User: I have an 87-residue minibinder and its target, a metallo-beta-lactamase domain-containing protein.

Target: MATARPASTKRHLNSNLRGSARPDYLEFAMPNHIVQVGDVELISLNDNLPLRSPFVAFPHTTMEQWQEYPELMADHENGKHRWGSLAVRSSGKLIIVDTGMQGEGCYLLEDMKAKGIDREAVDLVVFTHVHPDHVGWNYTDGKPNFPNARFLVPQKDWDYWTQPDVINTVEYVVPQVLPLKEDGVMDLMDGEYQITPELQSYPTPGHTPGHNSIRVTSKGKHAFILGDVAHSPIQAHYTDWCPEFDIDPDTARVTRHAVMDLLEAEGTLVSAGHFPDPGFGRFVRGEERRYWQGI

Starting design: MEELLKELKKFLERHGEEVNEDNEEVAKAIYEYFENKPIKFAIMFLHSLTKEEFEELVEAVEEGDEEYLKELIEYYYKLYKNEFLYS

Co-folded model of the target and the binder:
Amino acid sequence: MATARPASTKRHLNSNLRGSARPDYLEFAMPNHIVQVGDVELISLNDNLPLRSPFVAFPHTTMEQWQEYPELMADHENGKHRWGSLAVRSSGKLIIVDTGMQGEGCYLLEDMKAKGIDREAVDLVVFTHVHPDHVGWNYTDGKPNFPNARFLVPQKDWDYWTQPDVINTVEYVVPQVLPLKEDGVMDLMDGEYQITPELQSYPTPGHTPGHNSIRVTSKGKHAFILGDVAHSPIQAHYTDWCPEFDIDPDTARVTRHAVMDLLEAEGTLVSAGHFPDPGFGRFVRGEERRYWQGI
Amino acid sequence: MEELLKELKKFLERHGEEVNEDNEEVAKAIYEYFENKPIKFAIMFLHSLTKEEFEELVEAVEEGDEEYLKELIEYYYKLYKNEFLYS
Repeated sequence: MATARPASTKRHLNSNLRGSARPDYLEFAMPNHIVQVGDVELISLNDNLPLRSPFVAFPHTTMEQWQEYPELMADHENGKHRWGSLAVRSSGKLIIVDTGMQGEGCYLLEDMKAKGIDREAVDLVVFTHVHPDHVGWNYTDGKPNFPNARFLVPQKDWDYWTQPDVINTVEYVVPQVLPLKEDGVMDLMDGEYQITPELQSYPTPGHTPGHNSIRVTSKGKHAFILGDVAHSPIQAHYTDWCPEFDIDPDTARVTRHAVMDLLEAEGTLVSAGHFPDPGFGRFVRGEERRYWQGI
Repeated sequence: MEELLKELKKFLERHGEEVNEDNEEVAKAIYEYFENKPIKFAIMFLHSLTKEEFEELVEAVEEGDEEYLKELIEYYYKLYKNEFLYS
């Protein structure tokens, strides 16, 4: 959607310099975007790789703290950010976990095509939660982008966002989520919901009321699709930090500590949609602190 | 307002600037634009602006063009709101 720029009584000097990094690798497959977990295949997808001040999400932090992790920074002002999602092949199903933002510079459907994923072959779309960067490609101009899929929506997020005094405080629920019910393609997930024999939802509330992660188990191998329990690898160190996006930050903080403790103790492979591309890694204990070890 | 001014100082320092009357007036205009929303959204909006975008708001203050300042704040809010309100 284009917004008309207002006219000045004085000539502008400003240009819109918001950065976005789209990988120029469409002709070269990146080997690290695919991970096998027993019989389950995880395929990392990118919707956008924007450059953004870390203080948007974490205003009460310091640049000195962010500079401890220079690999998370693009320059002295902007952090590297990722709007990512995941394709999963499990038990003969093609599954998409979260559907990106569909904002300016976003390219999820192109990334799927470049990685050999036919959006018409998608059997299930599973949402970790209902936020604009996780449900944003469900429809374009009122037409479904995953025409043969059923959609699994967290029950407590459906209940929260469809409340009469909540639904109109945001602009994405009406065009991207409500039509799923009207079209008869929506199922609600509650508790530990069995998605496939190998994929089970795992409630991780706080970021939203119905936020859930997904446990993957196949042939004795395990992975954890994190969702937004954390938004940056820096939270492995600063696990108390809540981004300003959290609906219930106190609950989210408890959830984040519990999940990170669990994943560290088990050594579980993690897929994290906001972590640096491709978003696969593990939480590990170093000499002084927990940290994210990307694959 | 006190929280927004604290964050303004942080924003300016990383751009090599100090608080002055004009950029404080920009922060007040942002505060007023978000008066019906939680203060965190004003703070997130401030941090979402580039140095150049913020300087454009300051120029509007320097010229005394209050209507243009409000229009620019609304323009940048509408342009970027989906990127900073929820994720």

How does the binder sit?

Model: The structures and binding outcomes here are all computed, not measured. The binder's tail reaches into a histidine-rich site, with Y86 against target H131 and W161, and the S87 backbone hydrogen-bonded to target H131, H207 and H231. Helices 1 and 3 cover the target's F55 to T61 stretch, and helix 3 also meets target E244 and F245. Helices 4 and 5 hold the target's N-terminal segment.

User: What happens in round one, with R14K and Y86E?

Model: Binder R14 rests on target F55, and Y86 on target H131, P132, W161, V170 and I247. Predicted affinity decreases, so the starting design remains the incumbent, the best so far. K14 hydrogen-bonds to target S53, while E86 touches only target H131, P132 and Y172. A carboxylate probably suits that largely nonpolar patch less than a ring does, though either replacement could be responsible.

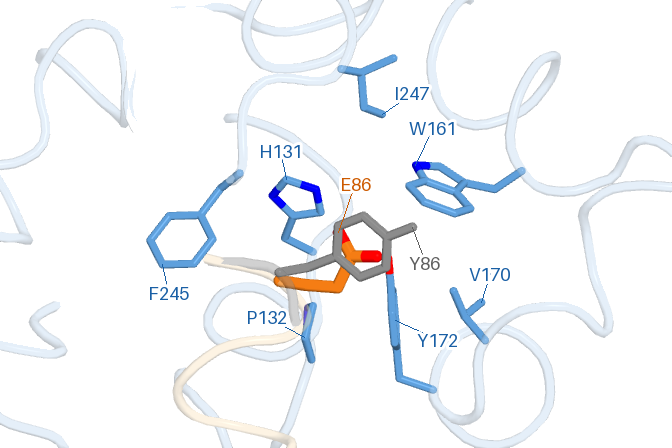
Y86E is shown near target H131, W161 and Y172, with the old side chain gray, the new one orange and target residues blue. In every panel, a dashed line is a polar contact in that particular model; a bond that most other predictions lack is treated as absent in the text.

User: What about K40Y with M44F?

Model: In helix 3, K40 hydrogen-bonds to the target's E244 backbone, and M44 lies against target E244 and F245. This is a far poorer predicted binder. F44 keeps those neighbors, but Y40 finds no stable partner, and binder I43 leaves target P59. Losing the lysine may hurt, as may fitting a rigid ring where methionine could flex.

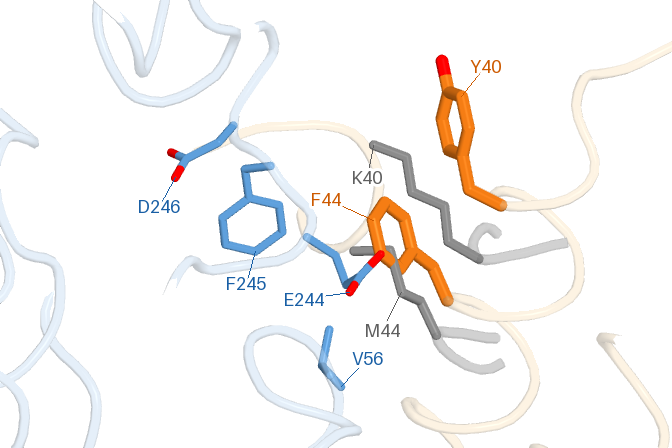
K40Y and M44F appear beside target V56, E244, F245 and D246.

User: And S87G?

Model: Besides its backbone bonds, the binder's terminal serine hydrogen-bonds to target D133 and touches target F245. Predicted binding is reduced. The glycine backbone adds bonds to target H129 and D133, but the F245 contact goes, and binder Y86 slips off target H131 and P132. A side chain here may help seat the whole tail.

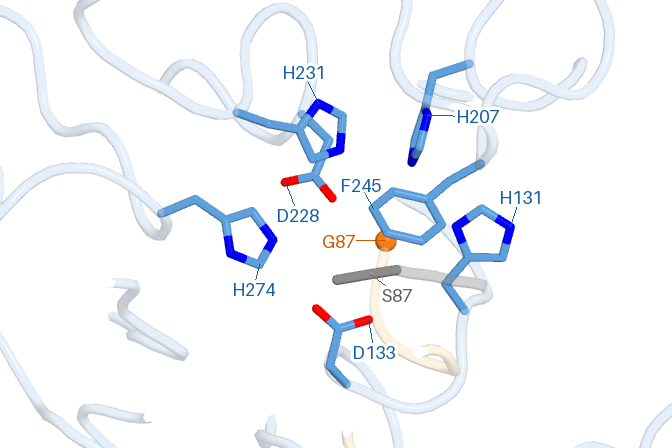
S87G is drawn among target H131, D133, H207, H231 and F245.

User: What does D65Q do?

Model: D65, in a binder loop, only grazes target T9. Predicted binding is essentially unchanged, and the incumbent stays. Q65 gains a hydrogen bond to T9, which perhaps does little more than replace one to water.

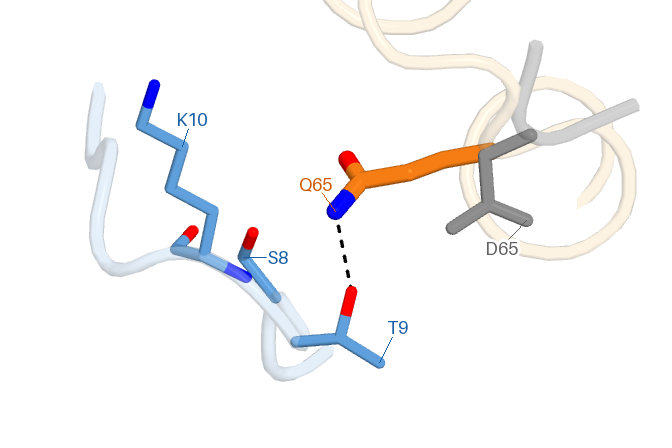
D65Q is shown alongside target S8, T9 and K10.

User: How do K40N and Y86L fare together?

Model: They replace the lysine bonded to target E244 and the tyrosine lying against target W161, V170 and I247. The pair is predicted to diminish binding. N40 hardly reaches E244, while L86 settles against target W83, M101, P132 and D133. Binder L85 picks up target P132 and V170, apparently without making up the loss. Shorter reach at either position could be the cause.

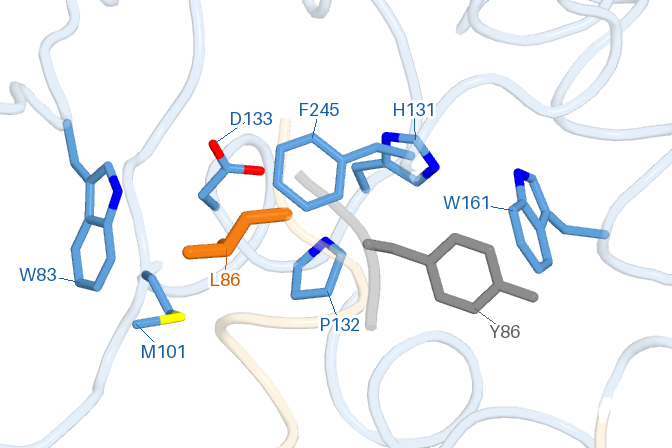
Y86L appears with target W83, M101, P132, D133 and W161.

User: What about E7R with E56D?

Model: Binder E7 brushes target P59 and H60, while binder E56 forms a salt bridge with target R5 and touches target N14. The result is inferior by the score. R7 lies against P59 and H60, but D56 holds no lasting contact, and binder H15, Y75 and E83 each lose some packing. The broken salt bridge is one possible cause and the charge reversal at position 7 another.

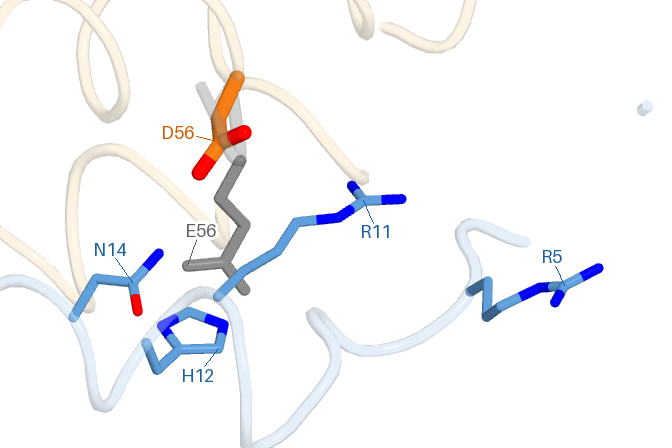
E56D is drawn near target R5, R11, H12 and N14.

User: How does S87L compare?

Model: This replaces the serine that bonds to target D133 and touches target F245. Predicted affinity stays about level, so it is not kept. Leucine preserves the backbone bonds to the histidines and rests against both D133 and F245. Set beside glycine, this suggests that filling the space matters more than the hydroxyl does.

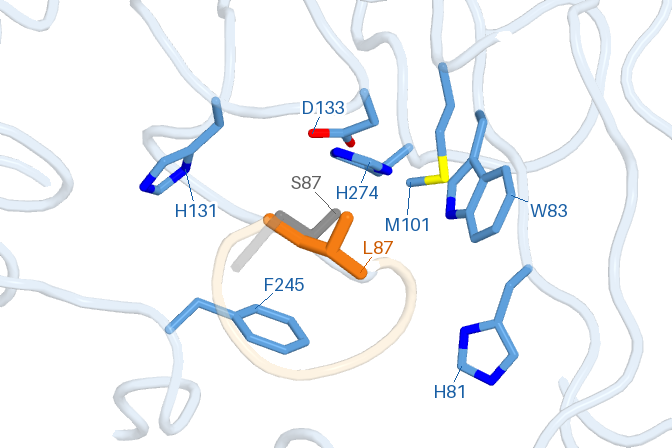
S87L is shown amid target W83, H131, D133 and F245.

User: And E56S?

Model: This removes the helix 4 glutamate that pairs with target R5 and touches target N14. Predicted binding is about the same, and the incumbent stands. S56 scarcely reaches R5, the binder shifts, and its Y68 and Y68's helix neighbor E71 lose target P6. The salt bridge therefore looks dispensable, and its loss alone is unlikely to explain the result for E7R with E56D.

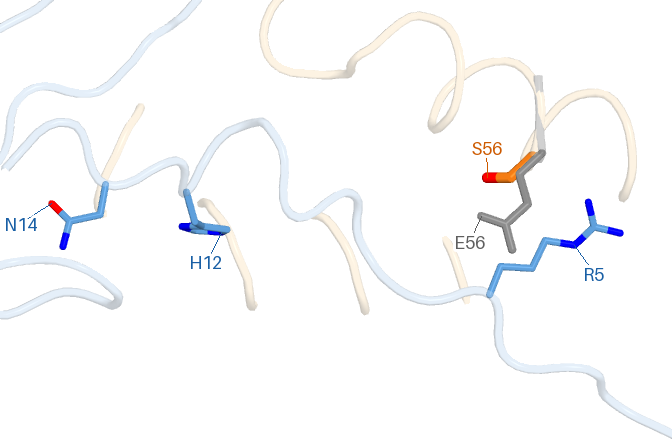
E56S appears beside target R5, H12 and N14.

User: What comes of S87Q?

Model: Again the replacement removes the serine contacting target D133 and F245. Predicted affinity increases, and this design becomes the incumbent. Q87 retains the backbone bonds, packs against target W83, D133 and F245, and adds hydrogen bonds to target H81 and W83. Glutamine seems to fill the space as leucine does, while its amide reaches partners that leucine cannot bond with.

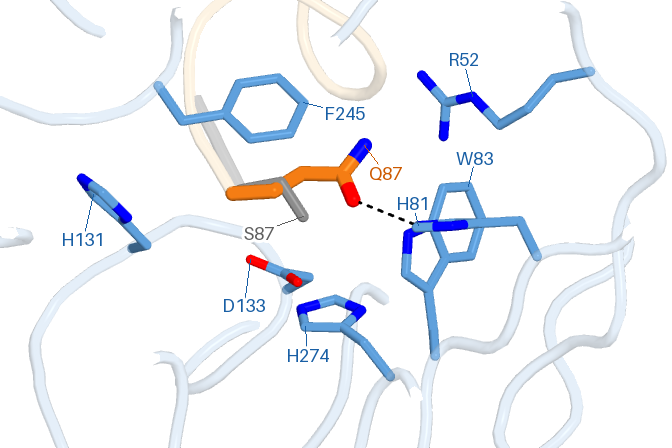
S87Q is drawn with target H81, W83, D133 and F245.

User: With Q87 in place, what does K40N do alone?

Model: The binder's lysine still hydrogen-bonds to the target's E244 backbone. The variant is a poorer predicted binder. N40 makes that bond too, but binder K10 loses its bonds to the backbone of target P59 and T61. Lysine's length or charge may let the binder engage both regions at once.

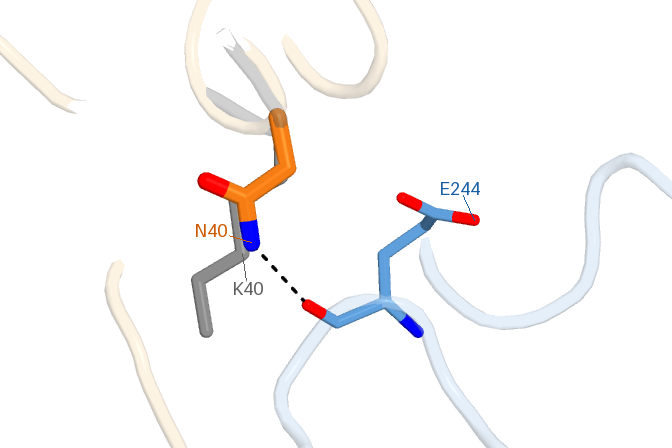
K40N is shown beside target E244, with the old binder overlaid on the new pose.

User: What about Y75W?

Model: In the incumbent, Y75 of helix 5 only skims target T3 and A4. Predicted binding hardly moves, so tyrosine stays. W75 spreads across target T3 through P6. That terminal segment may be too flexible to reward extra packing.

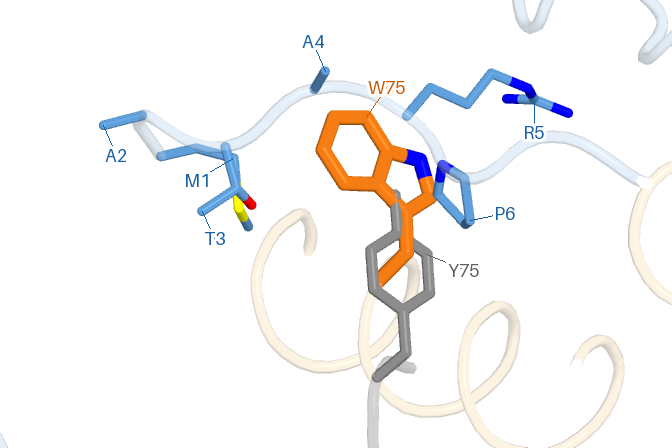
Y75W appears along target residues M1 through P6.

User: And Y75F combined with Q87G?

Model: Binder Y75 lightly touches target T3 and A4, while Q87 bonds to target H81, W83 and the histidine cluster. Together the replacements are predicted to diminish binding. F75 meets target P6, and G87 keeps only backbone bonds to target H131 and H207. Glycine is the likelier cause, given S87G, although Y75F is not tested alone.

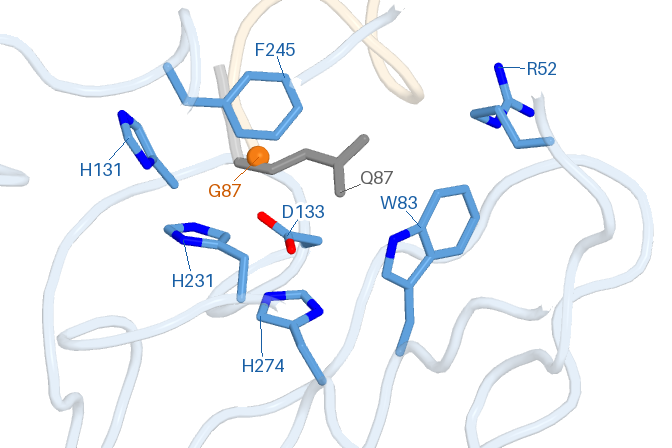
Q87G is drawn among target W83, H131, D133, H231 and F245.

User: What happens with N82E and E83L?

Model: In helix 5, N82 grazes target M101 and P132. E83 rests on target W83, and in the incumbent it lacks its original salt bridge to target R52. Predicted binding is improved, and both replacements join Q87 in the incumbent. E82 lies against target M101 and G103 and hydrogen-bonds to the target's E104 backbone. L83 packs against target R52 and W83, and both its backbone and binder Q87 bond to R52. Glutamate's reach and leucine's fit against an aromatic ring may each help, but the credit cannot be divided.

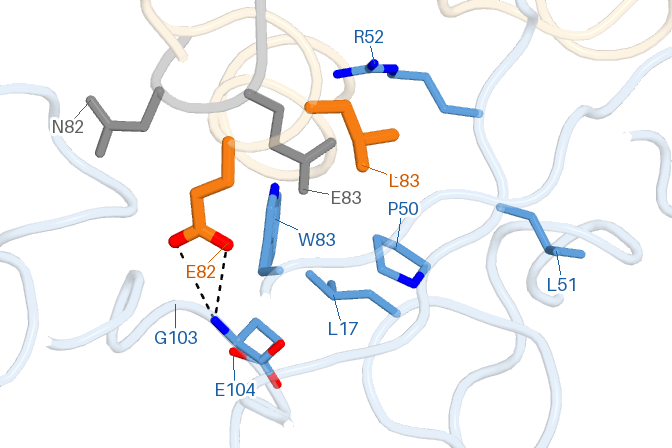
N82E and E83L are shown near target P50, R52, W83, G103 and E104.

User: How does E7Q fare?

Model: E7, in helix 1, makes only glancing contact with target P59. The replacement is predicted to boost binding and is carried forward. Q7 packs against P59 and hydrogen-bonds to its backbone. Binder K10 regains target T61, and binder I43 meets P59, although binder K51 loses a bond to target E77. The likely reason is that an amide can donate a hydrogen bond to a backbone carbonyl, which a carboxylate cannot.

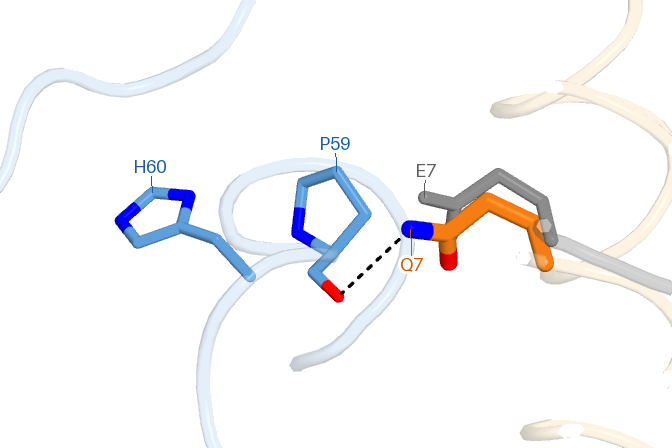
E7Q appears next to target P59 and H60.

User: Which design is best overall?

Model: The one carrying E7Q, N82E, E83L and S87Q. It is a far better predicted binder than the start, and its interface is modelled with confidence.

Final design: MEELLKQLKKFLERHGEEVNEDNEEVAKAIYEYFENKPIKFAIMFLHSLTKEEFEELVEAVEEGDEEYLKELIEYYYKLYKELFLYQ

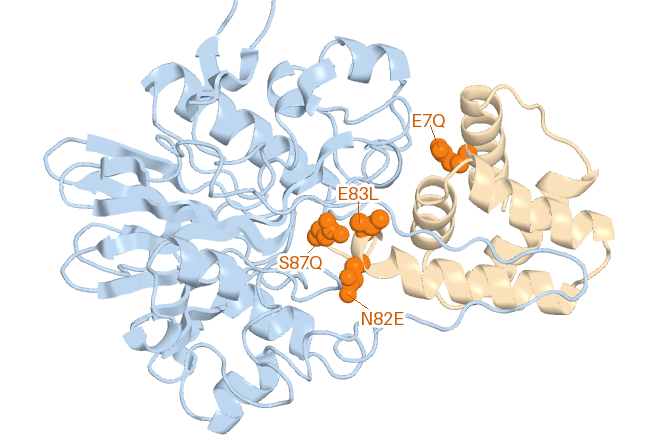
The final complex shows the target in pale blue and the binder in pale orange, with side chains that differ from the start as orange spheres.

User: What does this target want from a binder?

Model: The predictions favor a tail whose backbone meets the target's histidines, with a glutamine at binder position 87 that both fills space and forms hydrogen bonds. Nearby they favor binder E82 and L83 as a pair. They also favor long hydrogen-bond donors facing exposed target backbone: binder Q7 at target P59 and binder K40 at target E244. Binder K10 plays a similar part, though it is never varied.

They argue against glycine at 87 and asparagine at 40. Keeping the binder's aromatic Y86 and flexible M44 looks prudent, although that evidence comes only from paired replacements. Along the target's N-terminal segment, adding contacts at binder positions 65 and 75, or giving up the salt bridge with serine at 56, makes little predicted difference.